Target, a DUF370 domain-containing protein from Clostridia: MDLLHIGGDAMVDIGEVIAIVSRDTAMRSRDTRRAIDAAIGSGRIRSISDAPEKSYVLMERNGALTVWSSPIAAETLLKRAAGRVCALNE

Starting antibody Fv: VH: QVQLQESGGGLVQPRGSLKLSCAASGFTLSRHEMNWVRQAPGKGLEWVARIIEVLDEVATYYADSVRDRFTISRDDSQSMLYLQMNNLKTEDTGIYYCVRNNGNGYFDYWGQGTTLTVSS VL: DIQLTQSPSSLAVSAGEKVTMNCKSSQNLAFGSDKDYVLAWYRQKPGQSPKLLIYWASKRYSGVPDRFTGSGSGTDFTLTISSVQAEDLAVYYCKQSWDGPTFGGGTKLEIK

A model of the two together, with the target as the first chain:
């Protein structure tokens, strides 16, 4: 299991990451927004800190979409992931 | 210092309505998921509703037992959380807690609770 | 809905004894990684509101004495009190935050 550090104490299984998107992309993309709204409705969203989020990490586990809101910029997280995941605006 | 204080509980007849309030201080209300949790006399805890703001939009979610009867809302300028309860049933009787989610899936601050009694 | 089953429903022990109580989930509670479970434990003393003890299955919340230990993985979780004190008279609830959330039915701890 390869772990990706996404801020604070949070480590996620990189193999389950679907996408890492910036806050700006999440605001503009209807499909990204809809995915985040679904996670909120089920309680499957986590915030890493009280600081304003800069990115969202979208994951799939047990057939369900889960979401982390991260204070780390999407570009930084994508570099850590070494290009193994895609941003939804691709 | 984070503090949560509920108010507005009381005695109500079945099918009646009541609005609970929760005064929040020591944190920015809109940055946290806020919840109502209730406890019937002598029973366990039941989650009731939550409100959260993500991407500048407010979303609400409810337990099946209260869906379409209860409405959670907030007033950010006054740092107040509300629970409007309509068409009340005797099984809604209990202590209602205002609760903050710290964003990592745990409820770190609870108010003292306010008691609702639904009785004819 | 994810069901949480707590056992035992109640128990009584003498001060200084070790207590173990269990919480079983109908679904795996891993969230983000196989090491992070969205399972918390709360203590509710008589006449008081619940207080957070343990989050992410095993992390103690600030100010919680080290006699409280959370453990477990997947669907099976345990709260252990290594040396029970009189102030530990309470009902203990587990809570999952994977979906919902939902609470277990509680374990009532009495001191003989």
């Amino acid at each position: 299991m390869d772990l990706l550090h996404i801020g604070g104490d949070a480590m996620v299984d990189i193999g389950e990451v679907i996408a890492i998107v910036s806050r700006d992309t999440a605001m503009r993309s209807r499909d990204t927004r809809r995915a985040i709204d679904a996670a909120i409705g089920s309680g499957r969203i986590r915030s890493i800190s009280d600081a304003p989020e800069k990115s969202y990490v979208l994951m799939e586990r047990n057939g369900a979409l889960t979401v982390w809101s991260s204070p780390i910029a999407a570009e930084t997280l994508l570099k850590r992931a070494a290009g193994r995941v895609c941003a939804l605006n691709e | 210092q984070v503090q949560l204080q509920e108010s507005g509980g009381g005695l109500v007849q079945p099918r009646g309505s009541l609005k609970l309030s929760c005064a929040a201080s020591g944190f920015t209300l809109s940055r946290h998921e806020m919840n109502w949790v209730r406890q019937a006399p002598g029973k366990g805890l039941e989650w009731v509703a939550r409100i959260i703001e993500v991407l500048d939009e407010v979303a609400t979610y409810y337990a099946d037992s209260v869906r379409d009867r209860f409405t959670i809302s907030r007033d950010d300028s006054q740092s107040m959380l509300y629970l409007q309860m309509n068409n009340l049933k005797t099984e809604d009787t209990g202590i209602y807690y205002c609760v903050r989610n710290n964003g990592n899936g745990y409820f770190d601050y609870w108010g003292q609770g306010t008691t609702l009694t639904v009785s004819s | 809905d994810i069901q949480l089953t707590q056992s035992p429903s109640s128990l009584a022990v003498s001060a200084g004894e070790k207590v173990t109580m269990n919480c079983k989930s109908s679904q795996n509670l891993a969230f983000g990684s196989d090491k992070d479970y969205v399972l918390a434990w709360y203590r509710q003393k008589p006449g008081q509101s619940p207080k957070l003890l343990i989050y992410w299955a095993s992390k103690r919340y600030s100010g919680v004495p080290d006699r409280f230990t959370g453990s477990g993985s997947g669907t099976d979780f345990t709260l252990t009190i290594s040396s029970v004190q009189a102030e530990d008279l309470a009902v203990y609830y587990c809570k999952q935050s994977w979906d919902g959330p939902t609470f277990g039915g509680g374990t009532k701890l009495e001191i003989k």

The site spanned a helical patch (A26, M27, R33, I36, I40), a stretch from S42 to D50, and a face made largely of strands (V12, D13, R61, T66, W68). CDR-H2 covered the first, CDR-H3 and CDR-L3 met the second, and CDR-L1 lay on the third. Binder residues are prefixed VH or VL, residues without a prefix are the target's, and numbering is sequential along each chain. All structures and outcomes were predicted by models, and none was tested experimentally.

Step 1 introduced VL G32S/G100T. Both glycines made backbone hydrogen bonds, VL G32 to D13 and VL G100 to S42. The pair was a predicted gain for binding and was carried forward. Both bonds survived, and VL S32 also packed on V12, M59 and W68 and hydrogen-bonded to the M11 backbone. A small polar side chain probably filled space that glycine had left empty, although the two mutations were not assessed separately.

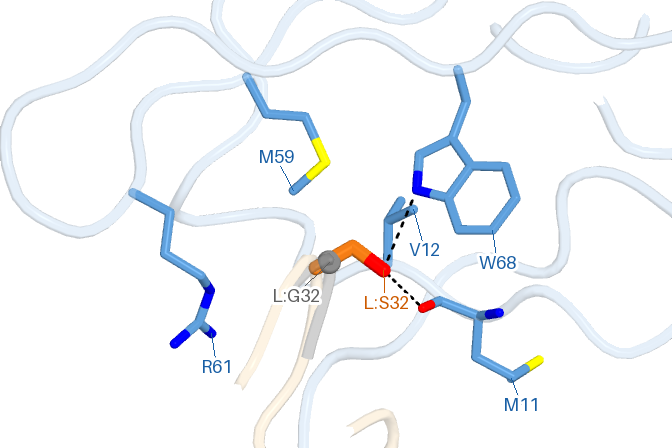
VL G32S beside M11, V12, M59, R61 and W68, with the old side chain in gray, the new one in orange and target residues in blue. In every panel, a dashed line is a polar contact in that particular model; only those that persist from model to model count as bonds in the text.

Step 2 combined VH G105D with VL S32G. The glycine only grazed R46, while the serine held the contacts just described. These mutations greatly impaired predicted binding. VH D105 formed a salt bridge with R46, but VL G32 kept only its bond to D13, and VL T100 lost its bond to S42. The new charge pair apparently could not offset these losses, or carried a cost of its own.

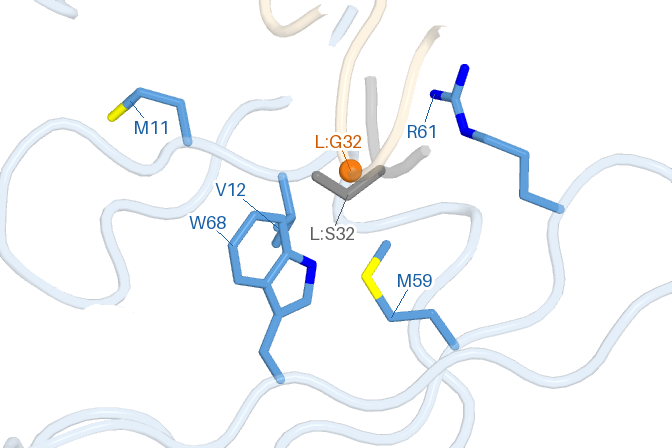
VL S32G with M11, V12, M59, R61 and W68.

In step 3, VL V38A/D99E replaced a valine at the fringe of R46 and an aspartate loosely facing S42, G43 and R44. Compared with the best design so far, the computed outcome was positive, and both were kept. VL A38 remained peripheral, whereas VL E99 formed a salt bridge with R44 and VL T100 gained another hydrogen bond to the S42 backbone. These polar contacts plausibly accounted for the improvement.

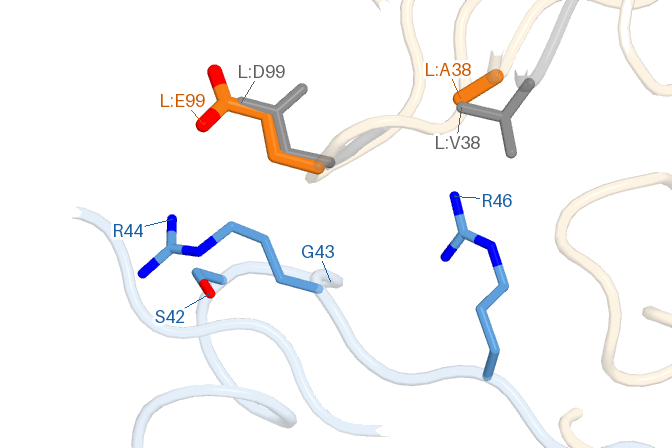
VL D99E/V38A with S42, G43, R44 and R46.

Step 4 paired VH E57D with VL S97Q. The glutamate packed on R33 and formed a salt bridge with it, and the serine hydrogen-bonded to R46 through both backbone and side chain. The modelled interaction was essentially unchanged, and neither mutation was adopted. The salt bridge and backbone bond persisted, suggesting that the lost packing and side-chain bond mattered little.

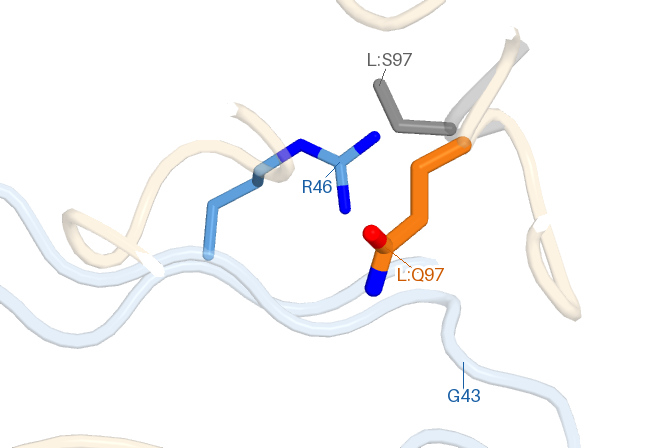
VL S97Q with G43 and R46.

Step 5 brought in VH L55V and VL D34E. The leucine sat among A26, M27, R33, I36 and Y56, with a backbone bond to R33; the aspartate packed on M1 and paired with R61. The result was a large predicted loss for binding. The shorter valine no longer reached I36, and the glutamate lost the salt bridge despite its unchanged charge. Either defect could have been responsible.

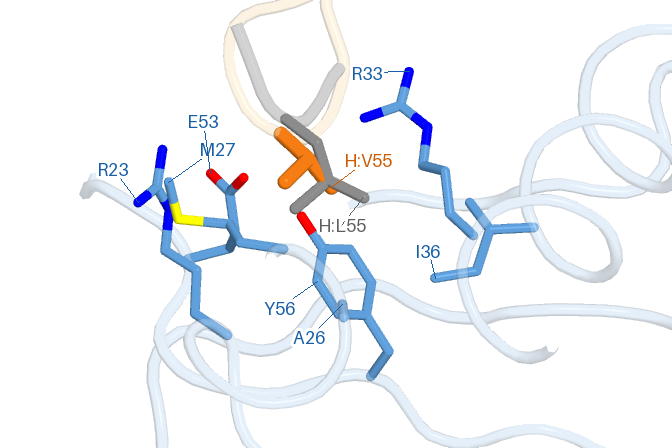
VH L55V with R23, A26, M27, R33, I36 and Y56.

In step 6, VH L55M changed the same leucine, and VL S33E replaced a serine that lay loosely by M1, L3, M11, D13 and R61. Together they severely impaired computed binding. Methionine retained the leucine's partners and glutamate packed on M1 and L3, but neighbouring VL S32 lost its contacts with V12 and D13. A longer side chain at VL 33 may have displaced the loop.

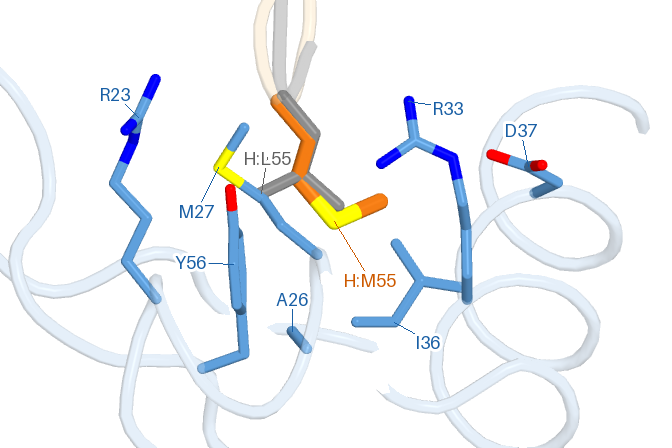
VH L55M with A26, M27, R33, I36 and Y56.

Step 7 made VL A30L/E99D, altering an alanine that skimmed R61 and the glutamate paired with R44. Against the best design so far, the prediction was strongly negative. VL D99 kept the salt bridge, so either acid could reach R44. VL L30 packed on R61, but VL D34 lost its bridge to that arginine and VL S32 let go of V12 and D13, which pointed to crowding in CDR-L1.

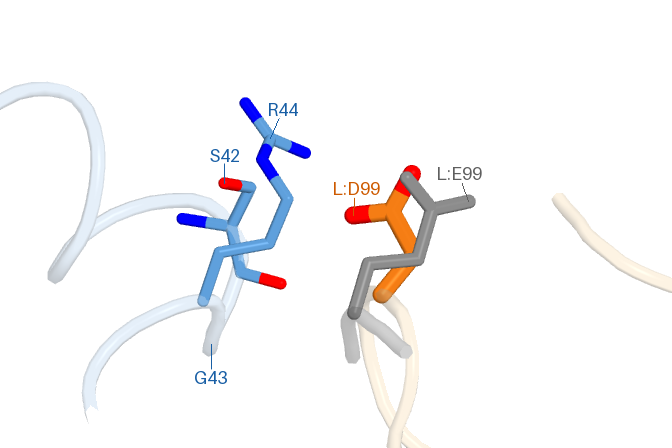
VL E99D with S42, G43 and R44.

Step 8, VL A30Y/S32L, changed that alanine along with the serine lying on V12, M59 and W68. The modelled interaction weakened sharply. The tyrosine packed on and hydrogen-bonded to E16 and R61. The leucine still met V12 and W68, but the bonds to M11 and D13 were gone. The extra bulk probably kept the loop from lying close against the target backbone.

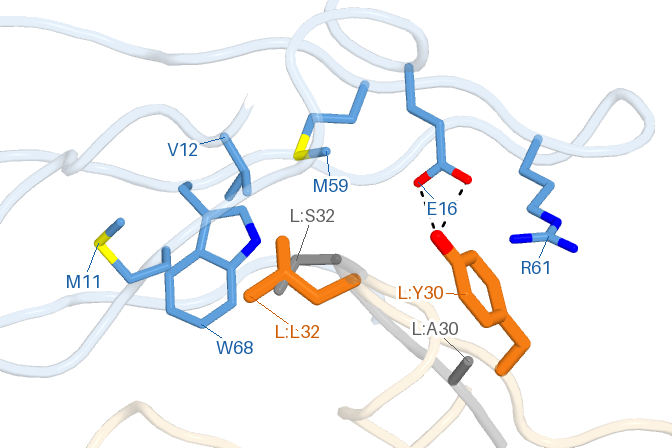
VL S32L/A30Y with M11, V12, E16, M59, R61 and W68.

Step 9 combined VH N104Q with VL W56H. The asparagine made only glancing contact with R46, S47, I48 and W68, and the tryptophan packed on W68. This was a predicted gain for binding, and both mutations were carried forward. VL H56 had no stable contact, but VH Q104 packed on W68 and made a backbone hydrogen bond to R46. VH L55 also reached R23, while VL S32 lost its bond to M11. The longer glutamine may have taken over at W68 as the tryptophan made way.

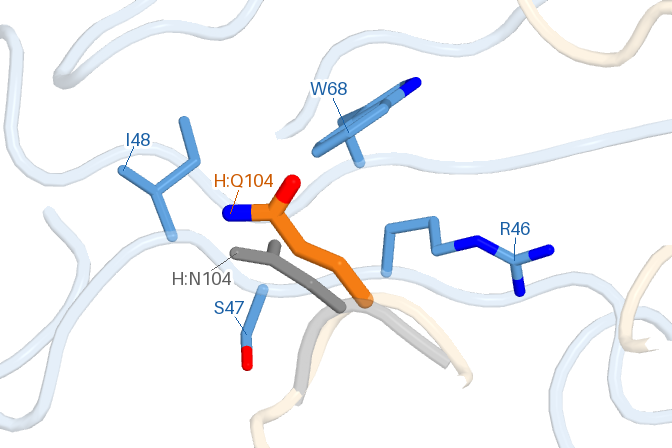
VH N104Q with R46, S47, I48 and W68.

In step 10, VL F31Y/S33Y replaced a phenylalanine packed on R44, R46 and T66 and the lightly engaged serine at VL 33. The pair impaired predicted binding. VL Y33 packed on M1, L3 and M11, but VL Y31 made only marginal contacts, and VL S32 lost its packing on V12 and its bonds to D13 and W68. The added hydroxyl at VL 31 may not have fitted where the plain ring had sat.

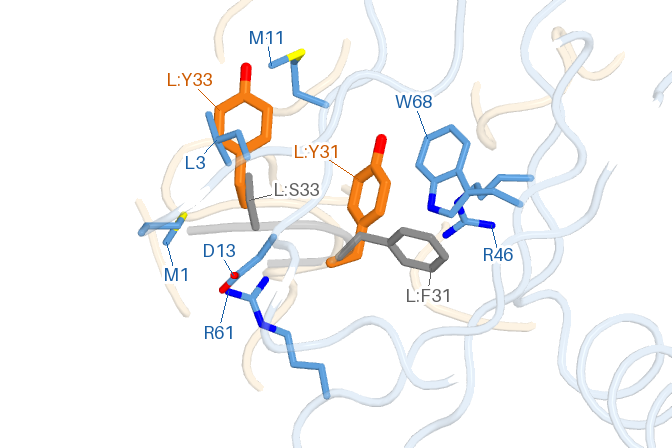
VL S33Y/F31Y with M1, L3, M11, R46, R61 and W68.

Step 11 applied VH L55F and VL S33E to the leucine in the helical patch and the same peripheral serine. Relative to the best design so far, the computed outcome was strongly negative. The antibody adopted a different pose, with VH F55 leaving R33 and I36 for a surface that included S22 and E53 to S55, and VL E33 pairing with R61. The ring may have been too large for the original seat, though the rearrangement obscured each mutation's role.

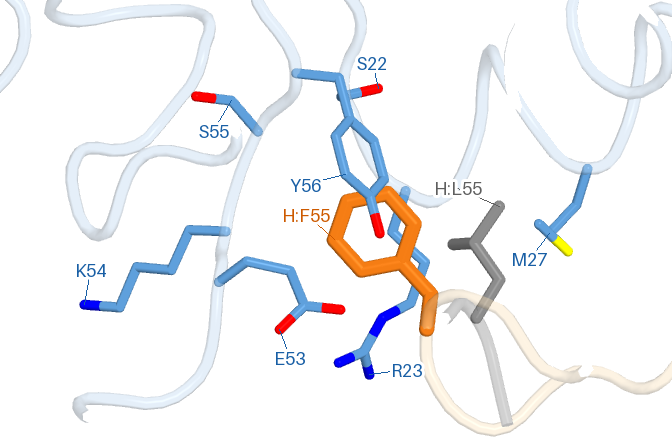
VH L55F with S22, R23, M27, E53, K54, S55 and Y56.

Step 12, VL F31Y/D34E, altered the ring on R44, R46 and T66 and the aspartate on M1 and R61. It weakened the modelled interaction. The tyrosine packed only on W68, the glutamate again failed to pair with R61, and VL E99 lost its bridge to R44. Even conservative changes seemed to upset the fit around these arginines.

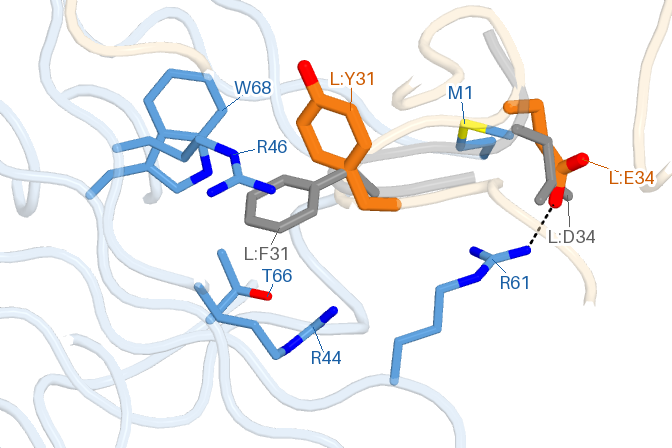
VL F31Y/D34E with M1, R44, R46, R61, T66 and W68.

Step 13 joined VH H32Y with VL S33Q. The histidine packed on and hydrogen-bonded to D50, and the serine barely engaged the target. The prediction was a large loss for binding. Tyrosine preserved both D50 contacts and glutamine packed on L3 and M11, while VL S32 lost its bond to W68 and VL D34 left M1. These modest shifts did not explain the size of the drop.

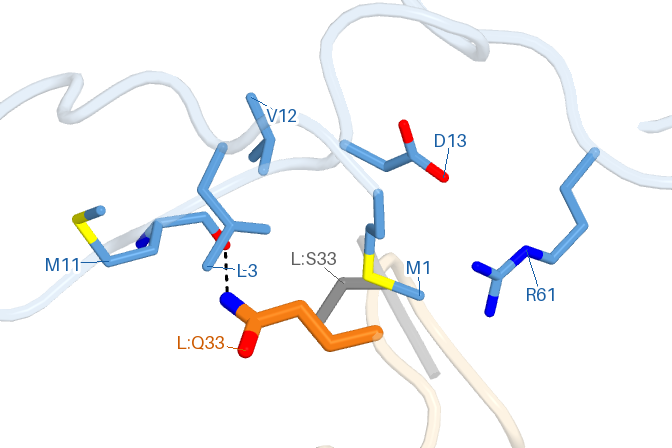
VL S33Q with M1, L3, M11, V12, D13 and R61.

In step 14, VH L55I changed the leucine in the helical patch, and VL S32Y the serine touching V12, D13 and W68. Predicted binding was greatly impaired. Isoleucine lost R23 and the backbone bond to R33. Tyrosine left V12 and D13 for R46 while staying on W68, and the bridge from VL E99 to R44 disappeared. The ring probably could not fit the serine's space, and branching nearer the backbone at VH 55 may have added to the cost.

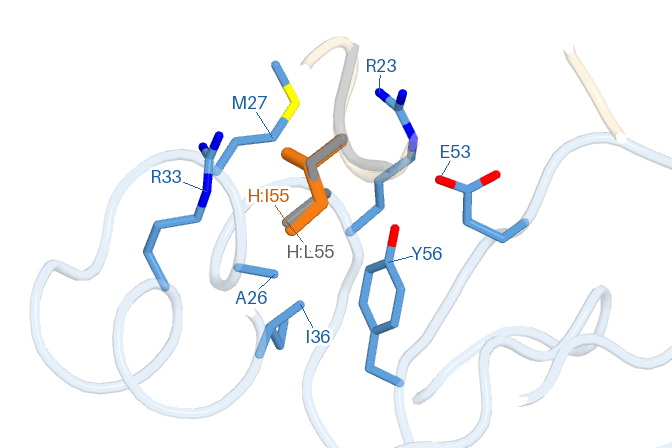
VH L55I with R23, A26, M27, R33, I36 and Y56.

Step 15 paired VH L55M, at the same leucine, with VL D34G, at the aspartate on M1 and R61. The computed outcome against the best design so far was negative. Methionine kept most of the packing but lost R23 and the bond to R33. Glycine made no lasting contact, and VL S32 lost its bonds to D13 and W68, suggesting that the aspartate had helped position the loop.

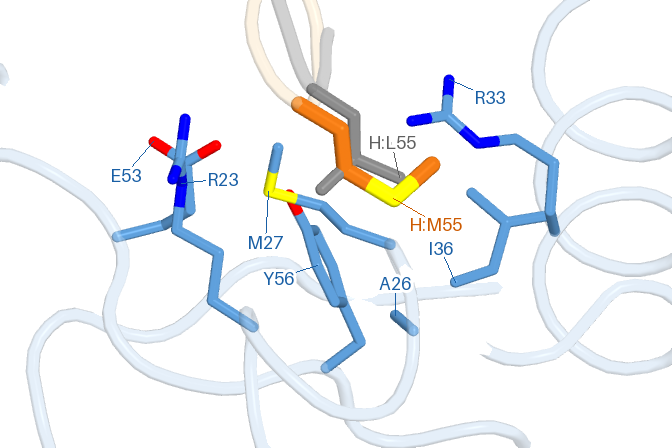
VH L55M with R23, A26, M27, R33, I36 and Y56.

Step 16 introduced VH R31Y/G103R. The arginine bonded to the backbone of D50 and A51 and packed on P52, and the glycine made a backbone bond with S47. The modelled interaction weakened. VH R103 kept that bond and added contacts with S49 and a salt bridge with D50, but VH Y31 merely packed on D50, and VH H32 lost its hydrogen bond there. The new bridge apparently did not make up for the lost CDR-H1 bonds.

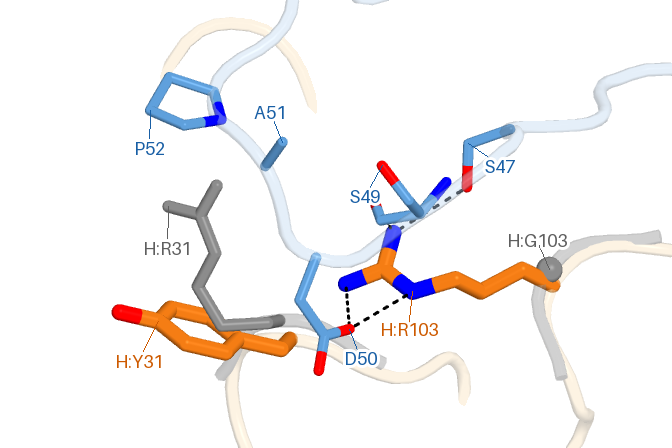
VH G103R/R31Y with S47, S49, D50, A51 and P52.

In step 17, VH Q104N/G105L replaced the glutamine engaging R46 and W68 and a glycine with no stable contact. This was a large predicted loss for binding. The leucine packed on R46, but the asparagine made only marginal contacts, and CDR-H2 lost packing on I36 and I45. The shorter amide probably left W68 less well covered, and a side chain at VH 105 may have shifted the fit.

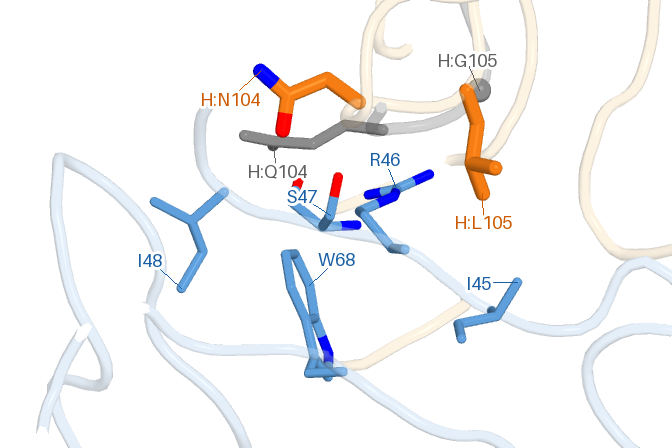
VH Q104N/G105L with I45, R46, S47, I48 and W68.

The best design overall came from step 9 and carried VH N104Q and VL G32S/V38A/W56H/D99E/G100T. Its predicted binding was far better than that of the starting design, and its interface was modelled with confidence.

Final sequence: VH: QVQLQESGGGLVQPRGSLKLSCAASGFTLSRHEMNWVRQAPGKGLEWVARIIEVLDEVATYYADSVRDRFTISRDDSQSMLYLQMNNLKTEDTGIYYCVRNNGQGYFDYWGQGTTLTVSS VL: DIQLTQSPSSLAVSAGEKVTMNCKSSQNLAFSSDKDYALAWYRQKPGQSPKLLIYHASKRYSGVPDRFTGSGSGTDFTLTISSVQAEDLAVYYCKQSWETPTFGGGTKLEIK

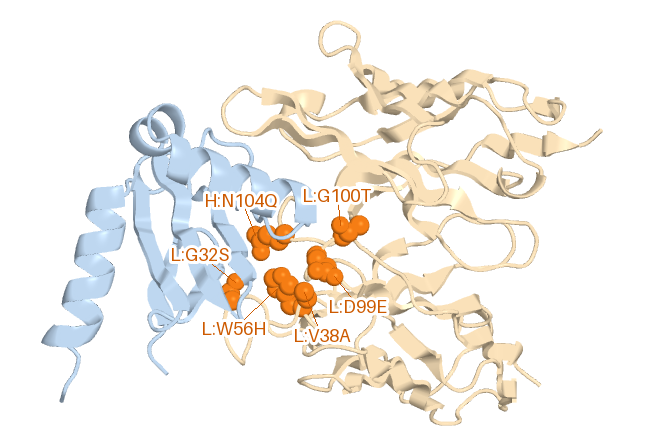
The whole final complex, with the target in pale blue, the binder in pale orange and side chains that differ from the start as orange spheres.

Because mutations came in pairs, preferences at single positions remained inferences. On the helical patch, the predictions favored leucine at VH 55, flanked by acids at VH 56 and VH 57 for R23 and R33, with VH V54 on I40, I45 and Y56. Along the central stretch, they favored an acid at VL 99 for R44, glutamine at VH 104 for R46 and W68, and arginine and histidine at VH 31 and VH 32 around D50. Backbone bonds from VL T100 to S42 and from VH G103 to S47 completed that region. On the strand face, they favored phenylalanine at VL 31, serine at VL 32 and aspartate at VL 34 for R61, with VL W98 on R44, A64 and T66.

The predictions argued against enlarging VL 30, VL 32 or VL 33, replacing VH L55, VL F31 or VL D34 even with close relatives, and adding a side chain at VH 105. New contacts from bulky or charged residues repeatedly came at the expense of existing ones, and the favored changes were modest ones that left CDR-L1 seated against V12 and D13.